# Redesigning a nanobody against 1,4-dihydroxy-6-naphthoate synthase

The target is 1,4-dihydroxy-6-naphthoate synthase from Bacillales.

Target sequence: MESQYDLFTKIFLDTDQEKTSVVETVSMIAKGSVTGSTILTEQAEIFIFNNGDFFEEKRNQGSDEFLYYRYYLDIEPIEDVDEKVYIAEISKLLAKLWDSGFKAIASCDFEDEFPRKGGYNFEER

Starting nanobody, numbered sequentially along the chain: DVQLQESGGGLVQAGGSLRLSCAASGSLLSMIAVGWWRQAPGKEREFVARITSRGTTYLADSVKGRFTISIDSAENTLALQMNRLKPEDTAVYYCFAVGDQTYWGQGTQVTVSS

Modelled complex:
């Protein structure tokens, strides 16, 4: 049965913590192994980047504020991952990021499958 | 299944201090992260502070320099020391712990009078 989605997932993430602290925290939440700014889990590789569009004055303003967050995560599924397992694990990651106090918004083909449609501020939209 | 119970809330004048505690039925150091959220009447909940199992702390901008978060491993309690309290800090404070799932306490009221 062919996959229904492109599983590539982007999570925009905002915090004033330094990138190394973000990598550490995300790796603990995702139960992954760290190499540099890359985290390998059983379902995915998570790449953590500085967002070149980061802008302090805009990251807390408006429905598109996520475009100006400090970081983003690019998440790529491992070869032959079960789609439902992958989506469930990213959903858990997103929820734990929110519970830990991060502003996090997911962008992908299946964001409607996530709690709060992938956005910590869903109800404000 | 982890049970969390907050204590130490109360009424305090602006400029005063308060120390909240959170007792857990399971080891706090086995959690990925533990911390505090708060919710004022009619407002959405607001993140306050977290500390990870590796000791990394993060505090919201609104409380940096005034609040301190710590774990007492011997007593298995999480603490929030709140100094220079402002009326804007008035809220119900909830302890949380992130592990296999997220656990929440029932909340403790903090009221800061002007």
């Amino acid at each position: 049965m062919e996959s229904q989605y492109d599983l590539f997932t982007k999570i925009f993430l905002d915090t004033d913590q330094e990138k190394t602290s973000v990598v550490e925290t995300v790796s603990m939440i995702a139960k992954g192994s760290v190499t540099g700014s890359t985290i390998l889990t059983e379902q995915a590789e998570i790449f953590i980047f500085n967002n070149g569009d980061f802008f302090e004055e805009k990251r807390n303003q408006g429905s598109d504020e996520f475009l100006y967050y400090r970081y983003y995560l690019d998440i790529e599924p491992i070869e032959d991952v079960d789609e439902k397992v992958y989506i469930a694990e990213i959903s858990k990651l997103l929820a734990k990021l929110w519970d830990s106090g991060f502003k996090a918004i997911a962008s992908c083909d299946f964001e409607d499958e996530f709690p709060r449609k992938g956005g910590y501020n869903f109800e404000e939209r | 299944d982890v049970q969390l119970q907050e204590s130490g809330g109360g009424l305090v004048q602006a400029g005063g201090s308060l120390r909240l505690s959170c007792a857990a039925s399971g080891s706090l150091l086995s959690m990925i992260a533990v911390g505090w959220w708060r919710q004022a009447p009619g407002k959405e909940r607001e993140f306050v502070a977290r500390i990870t199992s590796r000791g990394t702390t993060y505090l919201a901008d609104s409380v940096k320099g005034r609040f301190t978060i710590s774990i007492d491993s011997a007593e298995n309690t999480l603490a929030l020391q709140m100094n220079r309290l402002k009326p804007e800090d008035t809220a119900v404070y909830y302890c949380f712990a992130v592990g296999d799932q997220t656990y929440w306490g029932q909340g403790t009221q903090v009221t800061v009078s002007s």

Every structure and binding effect described here is computed, not measured.

## 1. R50I

The binding outlook for R50I is likely very negative compared with the starting design, our first reference.

In CDR2, R50 hydrogen-bonds to the target's Q17 and the backbone of its S100, while resting against its S100 and F102. With isoleucine, the binder has no reliable predicted placement on the target. A short hydrocarbon side chain cannot make those hydrogen bonds, so arginine's reach and polar tip probably both matter. R50 stays.

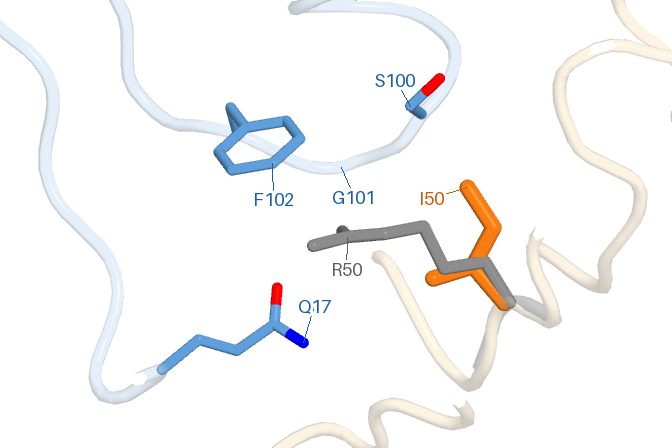
R50I laid onto the earlier design's pose, with the old side chain in gray, the new one in orange and target residues Q17, S100, G101 and F102 in blue. Dashes in these pictures mark polar contacts in a single prediction; the discussion ignores those that don't recur across predictions.

## 2. V98M

Carrying V98M, the nanobody is probably a stronger binder than the reference.

Valine at this CDR3 position touches only the target's K96. Methionine keeps that contact and extends to the target's I29, D99 and S100, while the binder's D100 gains a backbone hydrogen bond to K96. A longer, flexible side chain seems able to fill space along the target's helices that valine leaves empty. This candidate becomes the reference.

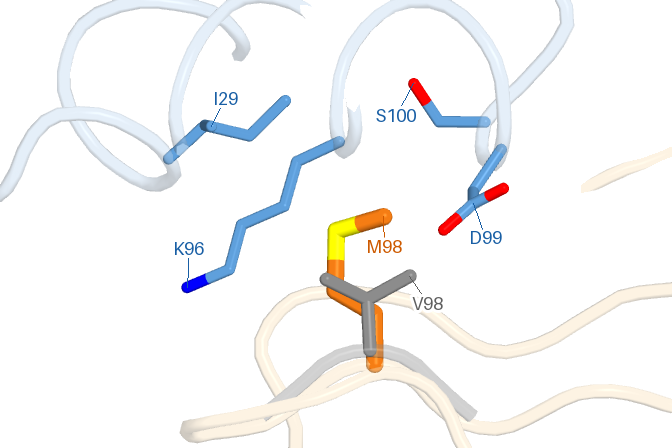
V98M with target residues I29, K96, D99 and S100.

## 3. G99D

As long as G99D is included, the binder is predicted to track the reference closely.

The binder's G99, in CDR3, hydrogen-bonds to the target's K96 through its backbone, which aspartate does too. The new side chain finds no partner, and the binder's M98 loses touch with the target's I29. A contact made by the main chain plausibly explains the tolerance. The reference keeps glycine.

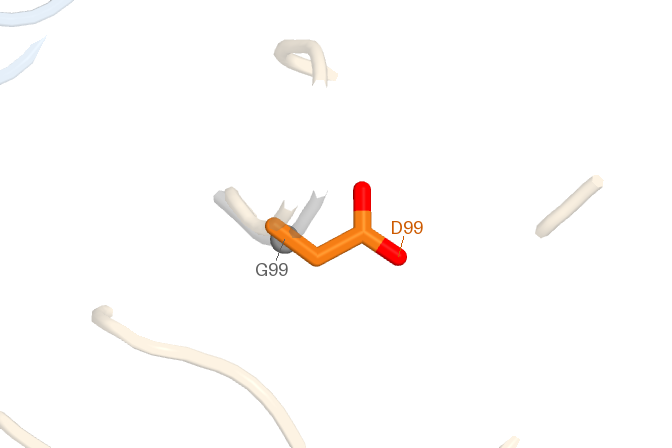
G99D, with no target residue near enough to be drawn.

## 4. F96L

For F96L, the binding outlook is likely much worse than the reference's.

The binder's F96, at the base of CDR3, only grazes the target's D99 and S100. Yet the leucine candidate cannot be placed on the target with confidence. Such light contacts do not explain so large a drop, though the ring may help support the nanobody's own binding surface. F96 is retained.

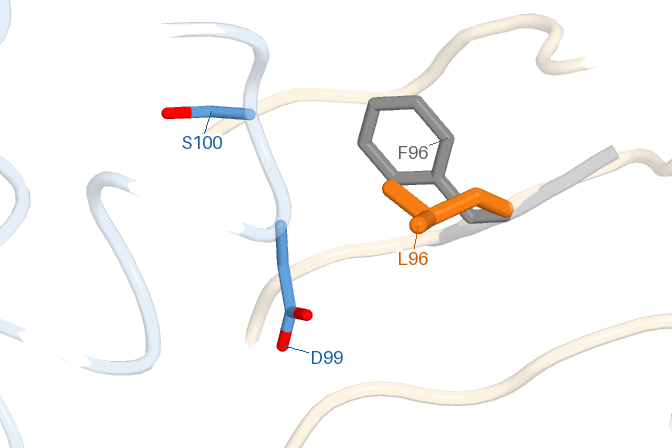
F96L laid onto the earlier design's pose, beside target residues D99 and S100.

## 5. M98Y

Carrying M98Y, the nanobody is probably a far weaker binder than the reference.

The binder's M98 lies among the target's I29, K96, D99 and S100, and tyrosine leaves no dependable model of the complex. Methionine can bend to follow a surface, whereas a broad, rigid ring may be too much for this space. The gain from valine to methionine therefore does not extend to just any larger residue. M98 stays.

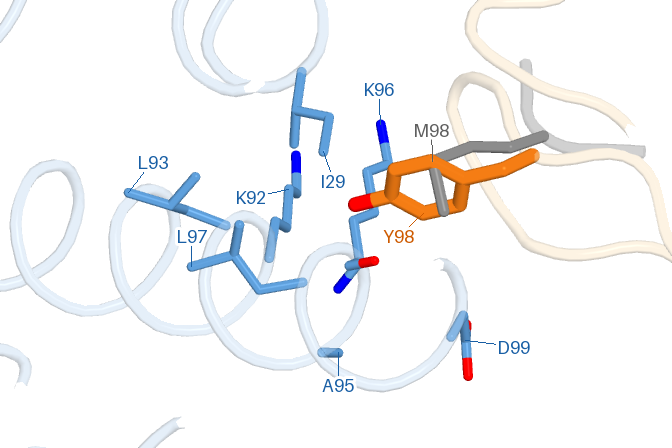
M98Y laid onto the earlier design's pose, with target residues including I29, A95, K96 and D99.

## 6. F96Y

As long as F96Y is included, the binder is expected to fall far short of the reference.

Tyrosine adds only a hydroxyl to the ring that brushes the target's D99 and S100, but the binding arrangement again becomes uncertain. Since leucine also fares badly, the position may need phenylalanine's particular size and nonpolar shape. Its slight contact with the target offers no clear explanation. The replacement is dropped.

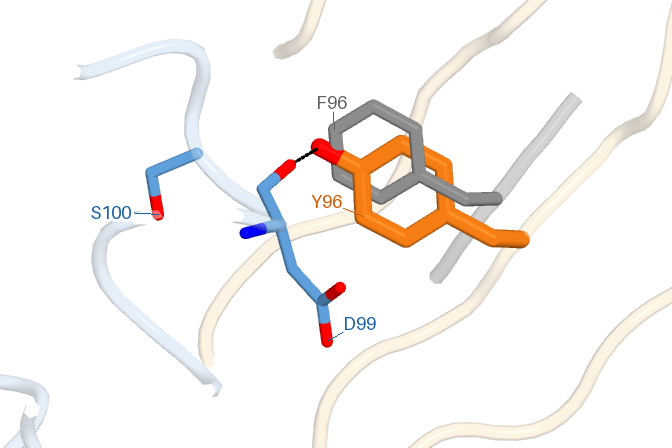
F96Y next to target residues D99 and S100.

## 7. T52V, R54E and D100V

Taken together, T52V, R54E and D100V have a binding outlook that is likely strongly negative.

In CDR2, T52 and R54 both lean on the target's M28, and R54 forms a salt bridge with its E24. In CDR3, D100 forms a salt bridge with the target's K31 and a backbone hydrogen bond to its K96. The candidate has no trustworthy bound position.

Glutamate at 54 would bring negative charge toward E24, and valine at 100 cannot pair with a lysine. Either could hurt, as could losing threonine's hydroxyl, but the blame cannot be divided. None of the replacements is kept.

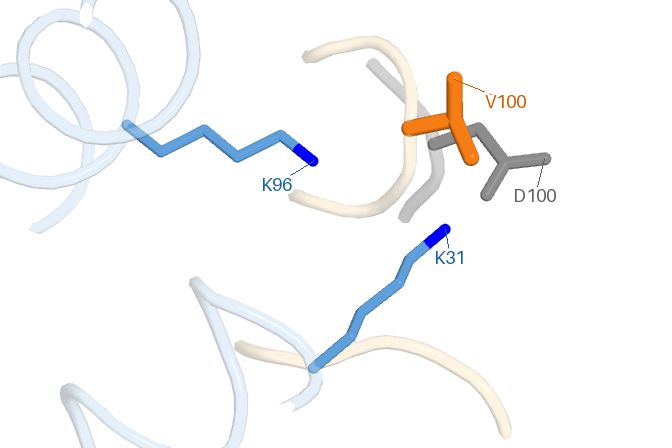
D100V laid onto the earlier design's pose, with target residues K31 and K96.

## 8. Y58K

Carrying Y58K, the nanobody probably binds far more weakly than the reference.

Y58 in CDR2 lies against the target loop holding D16 and Q17, and hydrogen-bonds to the backbone of D16. Lysine might seem a natural partner for that aspartate, but it yields no convincing model of the bound state. The loop appears to favor a flat ring with a well-placed hydroxyl over a flexible positive charge. Y58 stays.

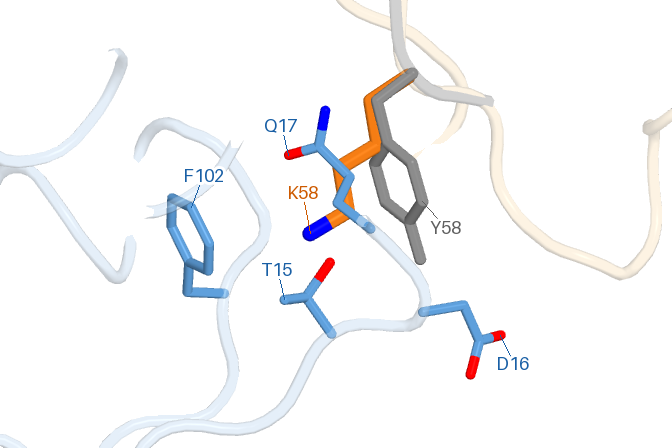
Y58K laid onto the earlier design's pose, with target residues T15, D16, Q17 and F102.

## 9. L29S, R54S and T56L

As long as L29S, R54S and T56L are all included, the binder is predicted to outbind the reference.

The binder's position 29, in CDR1, makes no lasting contact as either leucine or serine. In CDR2, S54 gives up arginine's salt bridge and its contact with the target's M28, but hydrogen-bonds to the target's E24. Position 56 trades its own hydrogen bond to E24 for leucine's packing against the target's S21 and E24. Elsewhere, the binder's M98 slips away from the target's I29.

E24 thus keeps a polar partner while leucine covers more of the helix, which may explain the gain, although no single replacement can be credited. All three enter the new reference.

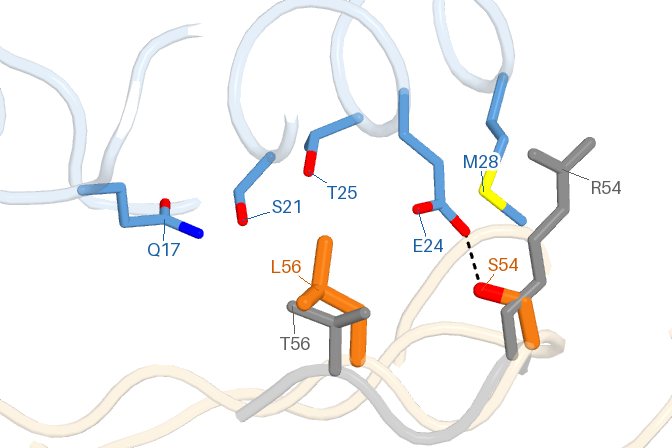
T56L and R54S with target residues Q17, S21, E24, T25 and M28.

## 10. Q101L

The binding outlook for Q101L is likely neutral.

Neither glutamine nor leucine at this CDR3 position holds a contact with the target. Swapping a polar side chain for an oily one presumably matters little when it has no partner across the interface. The reference keeps Q101.

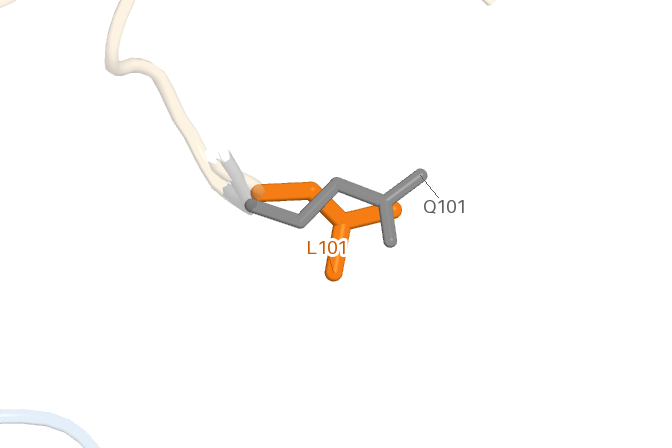
Q101L, with no target residue within drawing range.

## 11. T102E

Carrying T102E, the nanobody is probably a much weaker binder than the reference.

The binder's T102, in CDR3, sits against the target's D99 and hydrogen-bonds to it. With glutamate, the prediction cannot settle on a bound arrangement. Threonine's hydroxyl can donate a hydrogen bond to aspartate, whereas glutamate would put one negative charge beside another, a likely reason for the drop. T102 stays.

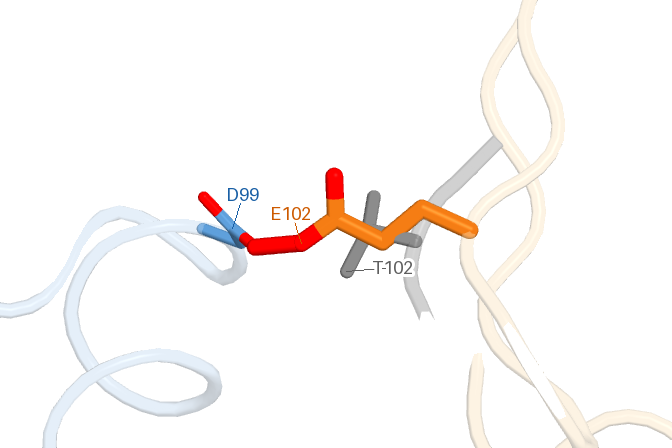
T102E beside the target's D99.

## 12. S29L, A33T and M98L

As long as S29L, A33T and M98L are included together, the binder is expected to underperform the reference.

Restoring leucine at the binder's position 29 adds no contact. Also in CDR1, T33 just reaches the target's S100, where alanine had no stable partner. In CDR3, L98 keeps methionine's contact with the target's K96 and picks up its I29 but loses its D99, while the binder's F96 settles against the target's S100.

CDR2 loosens too: T52 loses the target's M28, S54 its hydrogen bond to E24, and L56 its contact with S21. These losses suggest a small shift of the whole binder, though which replacement causes it is unknown. The reference is unchanged.

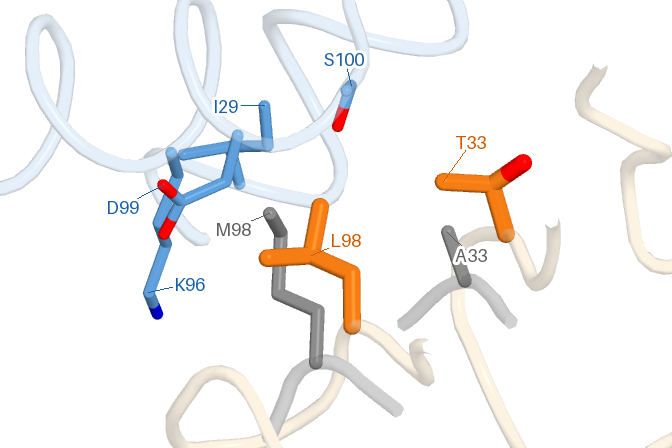
M98L and A33T with target residues I29, K96, D99 and S100.

## 13. I32Y

For I32Y, the binding outlook is likely far poorer than the reference's.

I32 in CDR1 nestles against the target's M28 and I29, a hydrophobic patch on a helix. The tyrosine candidate has no reliable docked position. Isoleucine's compact, branched shape seems to fit this patch closely, and a long ring with a polar tip probably cannot sit the same way. I32 is retained.

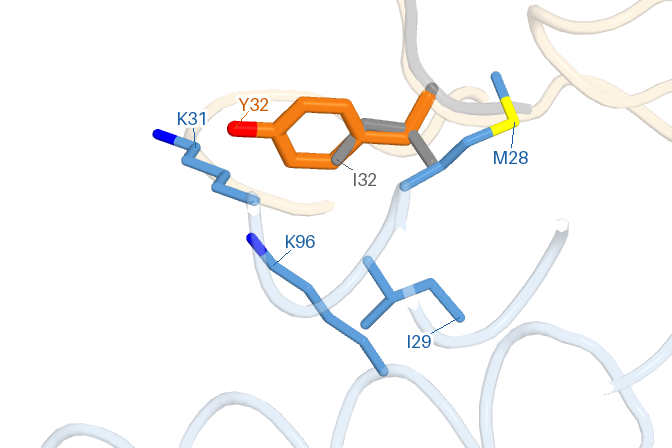
I32Y laid onto the earlier design's pose, with target residues M28, I29, K31 and K96.

## 14. D100S

Carrying D100S, the nanobody probably binds much less well than the reference.

The binder's D100 pairs its charge with the target's K31 and hydrogen-bonds through its backbone to the target's K96. With serine, the placement of the binder becomes doubtful. Serine could still offer the backbone bond, so the missing charge is the likelier cause. This replacement comes alone, which suggests that D100V could by itself have undermined candidate 7. D100 stays.

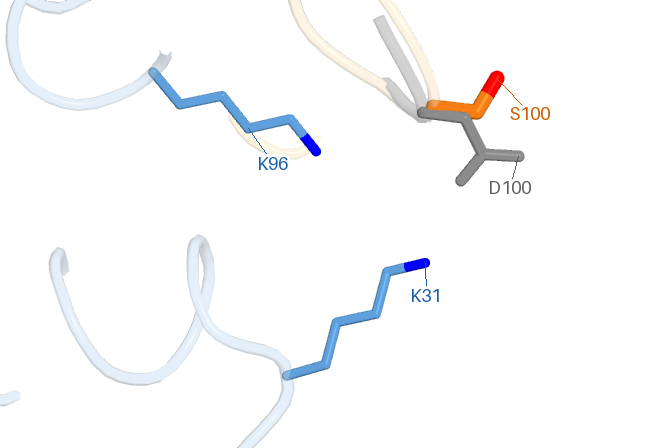
D100S laid onto the earlier design's pose, with target residues K31 and K96.

## 15. A33I

As long as A33I is included, the binder is predicted to bind better than the reference.

Alanine at this CDR1 position makes no consistent contact, while isoleucine reaches the target's I29. The binder's R50 stops resting on the target's S100 but keeps its hydrogen bonds. The larger nonpolar side chain probably extends the hydrophobic contact that its neighbor I32 already makes, something threonine does not do in candidate 12. This design becomes the reference.

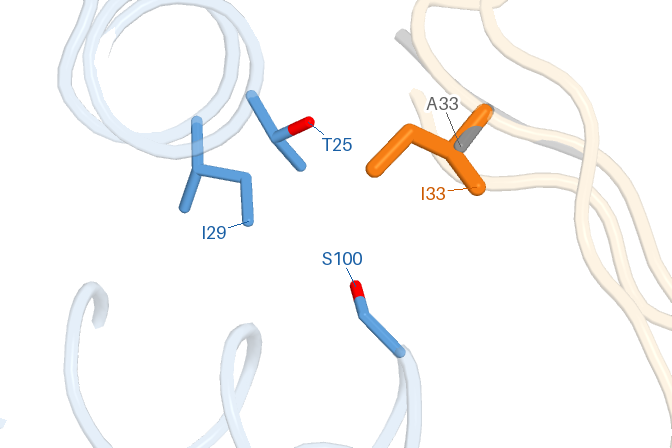
A33I with target residues T25, I29 and S100.

## 16. I32L, L56M and Y58S

The combined binding outlook for I32L, L56M and Y58S is likely very negative.

In CDR1, L32 only skims the target's M28 and loses its I29, both of which isoleucine covers. In CDR2, M56 keeps leucine's contact with the target's S21 and adds E24. S58 still touches the target's Q17 but lacks tyrosine's hydrogen bond to the D16 backbone.

The losses at 32 and 58 are plausible causes, since both positions are sensitive when changed alone, but the effects here cannot be separated. All three replacements are discarded.

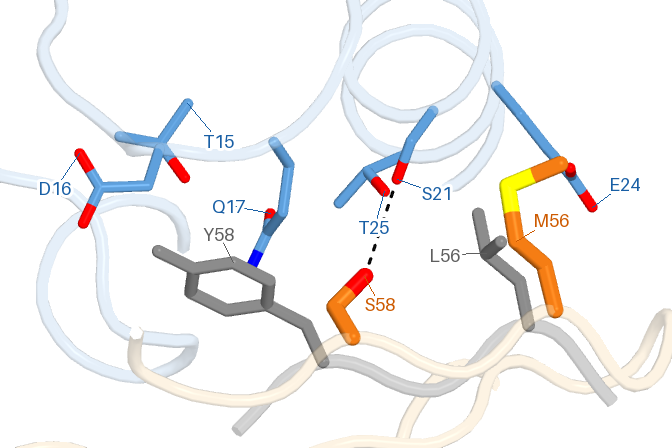
L56M and Y58S with target residues including D16, Q17, S21 and E24.

## 17. L56F

Carrying L56F, the nanobody is probably a weaker binder than the reference.

L56 in CDR2 rests on the target's S21, and phenylalanine touches both S21 and Q17. The wider contact does not account for the decline. One possibility is that a rigid ring sits awkwardly beside Q17, which the binder's R50 and Y58 already engage. L56 stays.

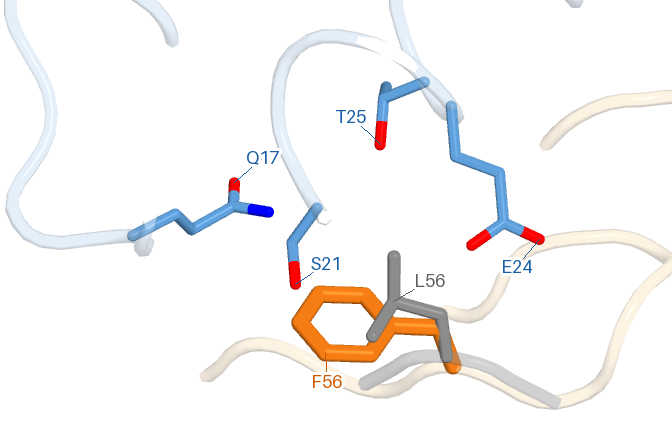
L56F with target residues Q17, S21, E24 and T25.

## 18. Y58R

As long as Y58R is included, the binder is expected to trail the reference by a wide margin.

The binder's Y58 hydrogen-bonds to the backbone of the target's D16 and lies against its Q17. Arginine, like lysine, leaves the complex without a credible predicted arrangement. Together with the serine in candidate 16, this suggests that neither positive charge nor a hydroxyl alone substitutes for tyrosine's shape and reach. Y58 is retained.

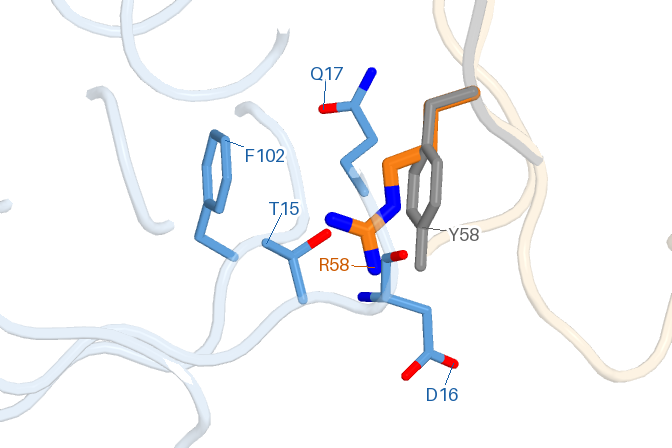
Y58R laid onto the earlier design's pose, with target residues T15, D16, Q17 and F102.

## The final design

The best design overall is candidate 15, which carries L29S, A33I, R54S, T56L and V98M. It is predicted to bind far better than the starting nanobody, and its interface is modelled with confidence.

Final sequence: DVQLQESGGGLVQAGGSLRLSCAASGSLSSMIIVGWWRQAPGKEREFVARITSSGLTYLADSVKGRFTISIDSAENTLALQMNRLKPEDTAVYYCFAMGDQTYWGQGTQVTVSS

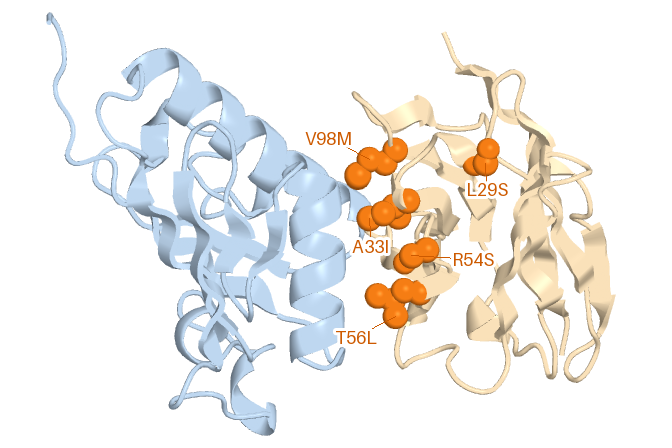
The whole final complex, with the target in pale blue, the binder in pale orange and the side chains that differ from the start as orange spheres.

## What this target wants from a binder

On the helix carrying the target's M28 and I29, the predictions favor branched hydrophobic side chains: isoleucine at binder positions 32 and 33. Further along that helix, they favor a small hydrogen-bonding serine at 54 facing the target's E24 and leucine at 56 over its S21, though these two are supported only as part of a group. At the target's D16 and Q17 loop, the preferred partners are the binder's Y58 and R50, with the arginine also reaching the backbone of the target's S100.

Around the target's K96 and D99, the predictions favor flexible methionine at binder position 98 and a hydroxyl at 102, along with aspartate at 100 to pair with the target's K31. The binder's F96 is best left alone despite its light contact. Framework residues W37, F47 and W104 also cover the target's D99 to G101 stretch, but are never varied. Binder positions 99 and 101 tolerate the replacements tried without benefiting from them.

The predictions argue against aromatic rings at binder positions 32, 56 and 98, positive charge in place of Y58, and negative charge facing the target's D99. They also discourage giving up the polar side chains of the binder's R50 and D100. The changes they reward add well-fitting nonpolar contact while leaving those polar anchors in place.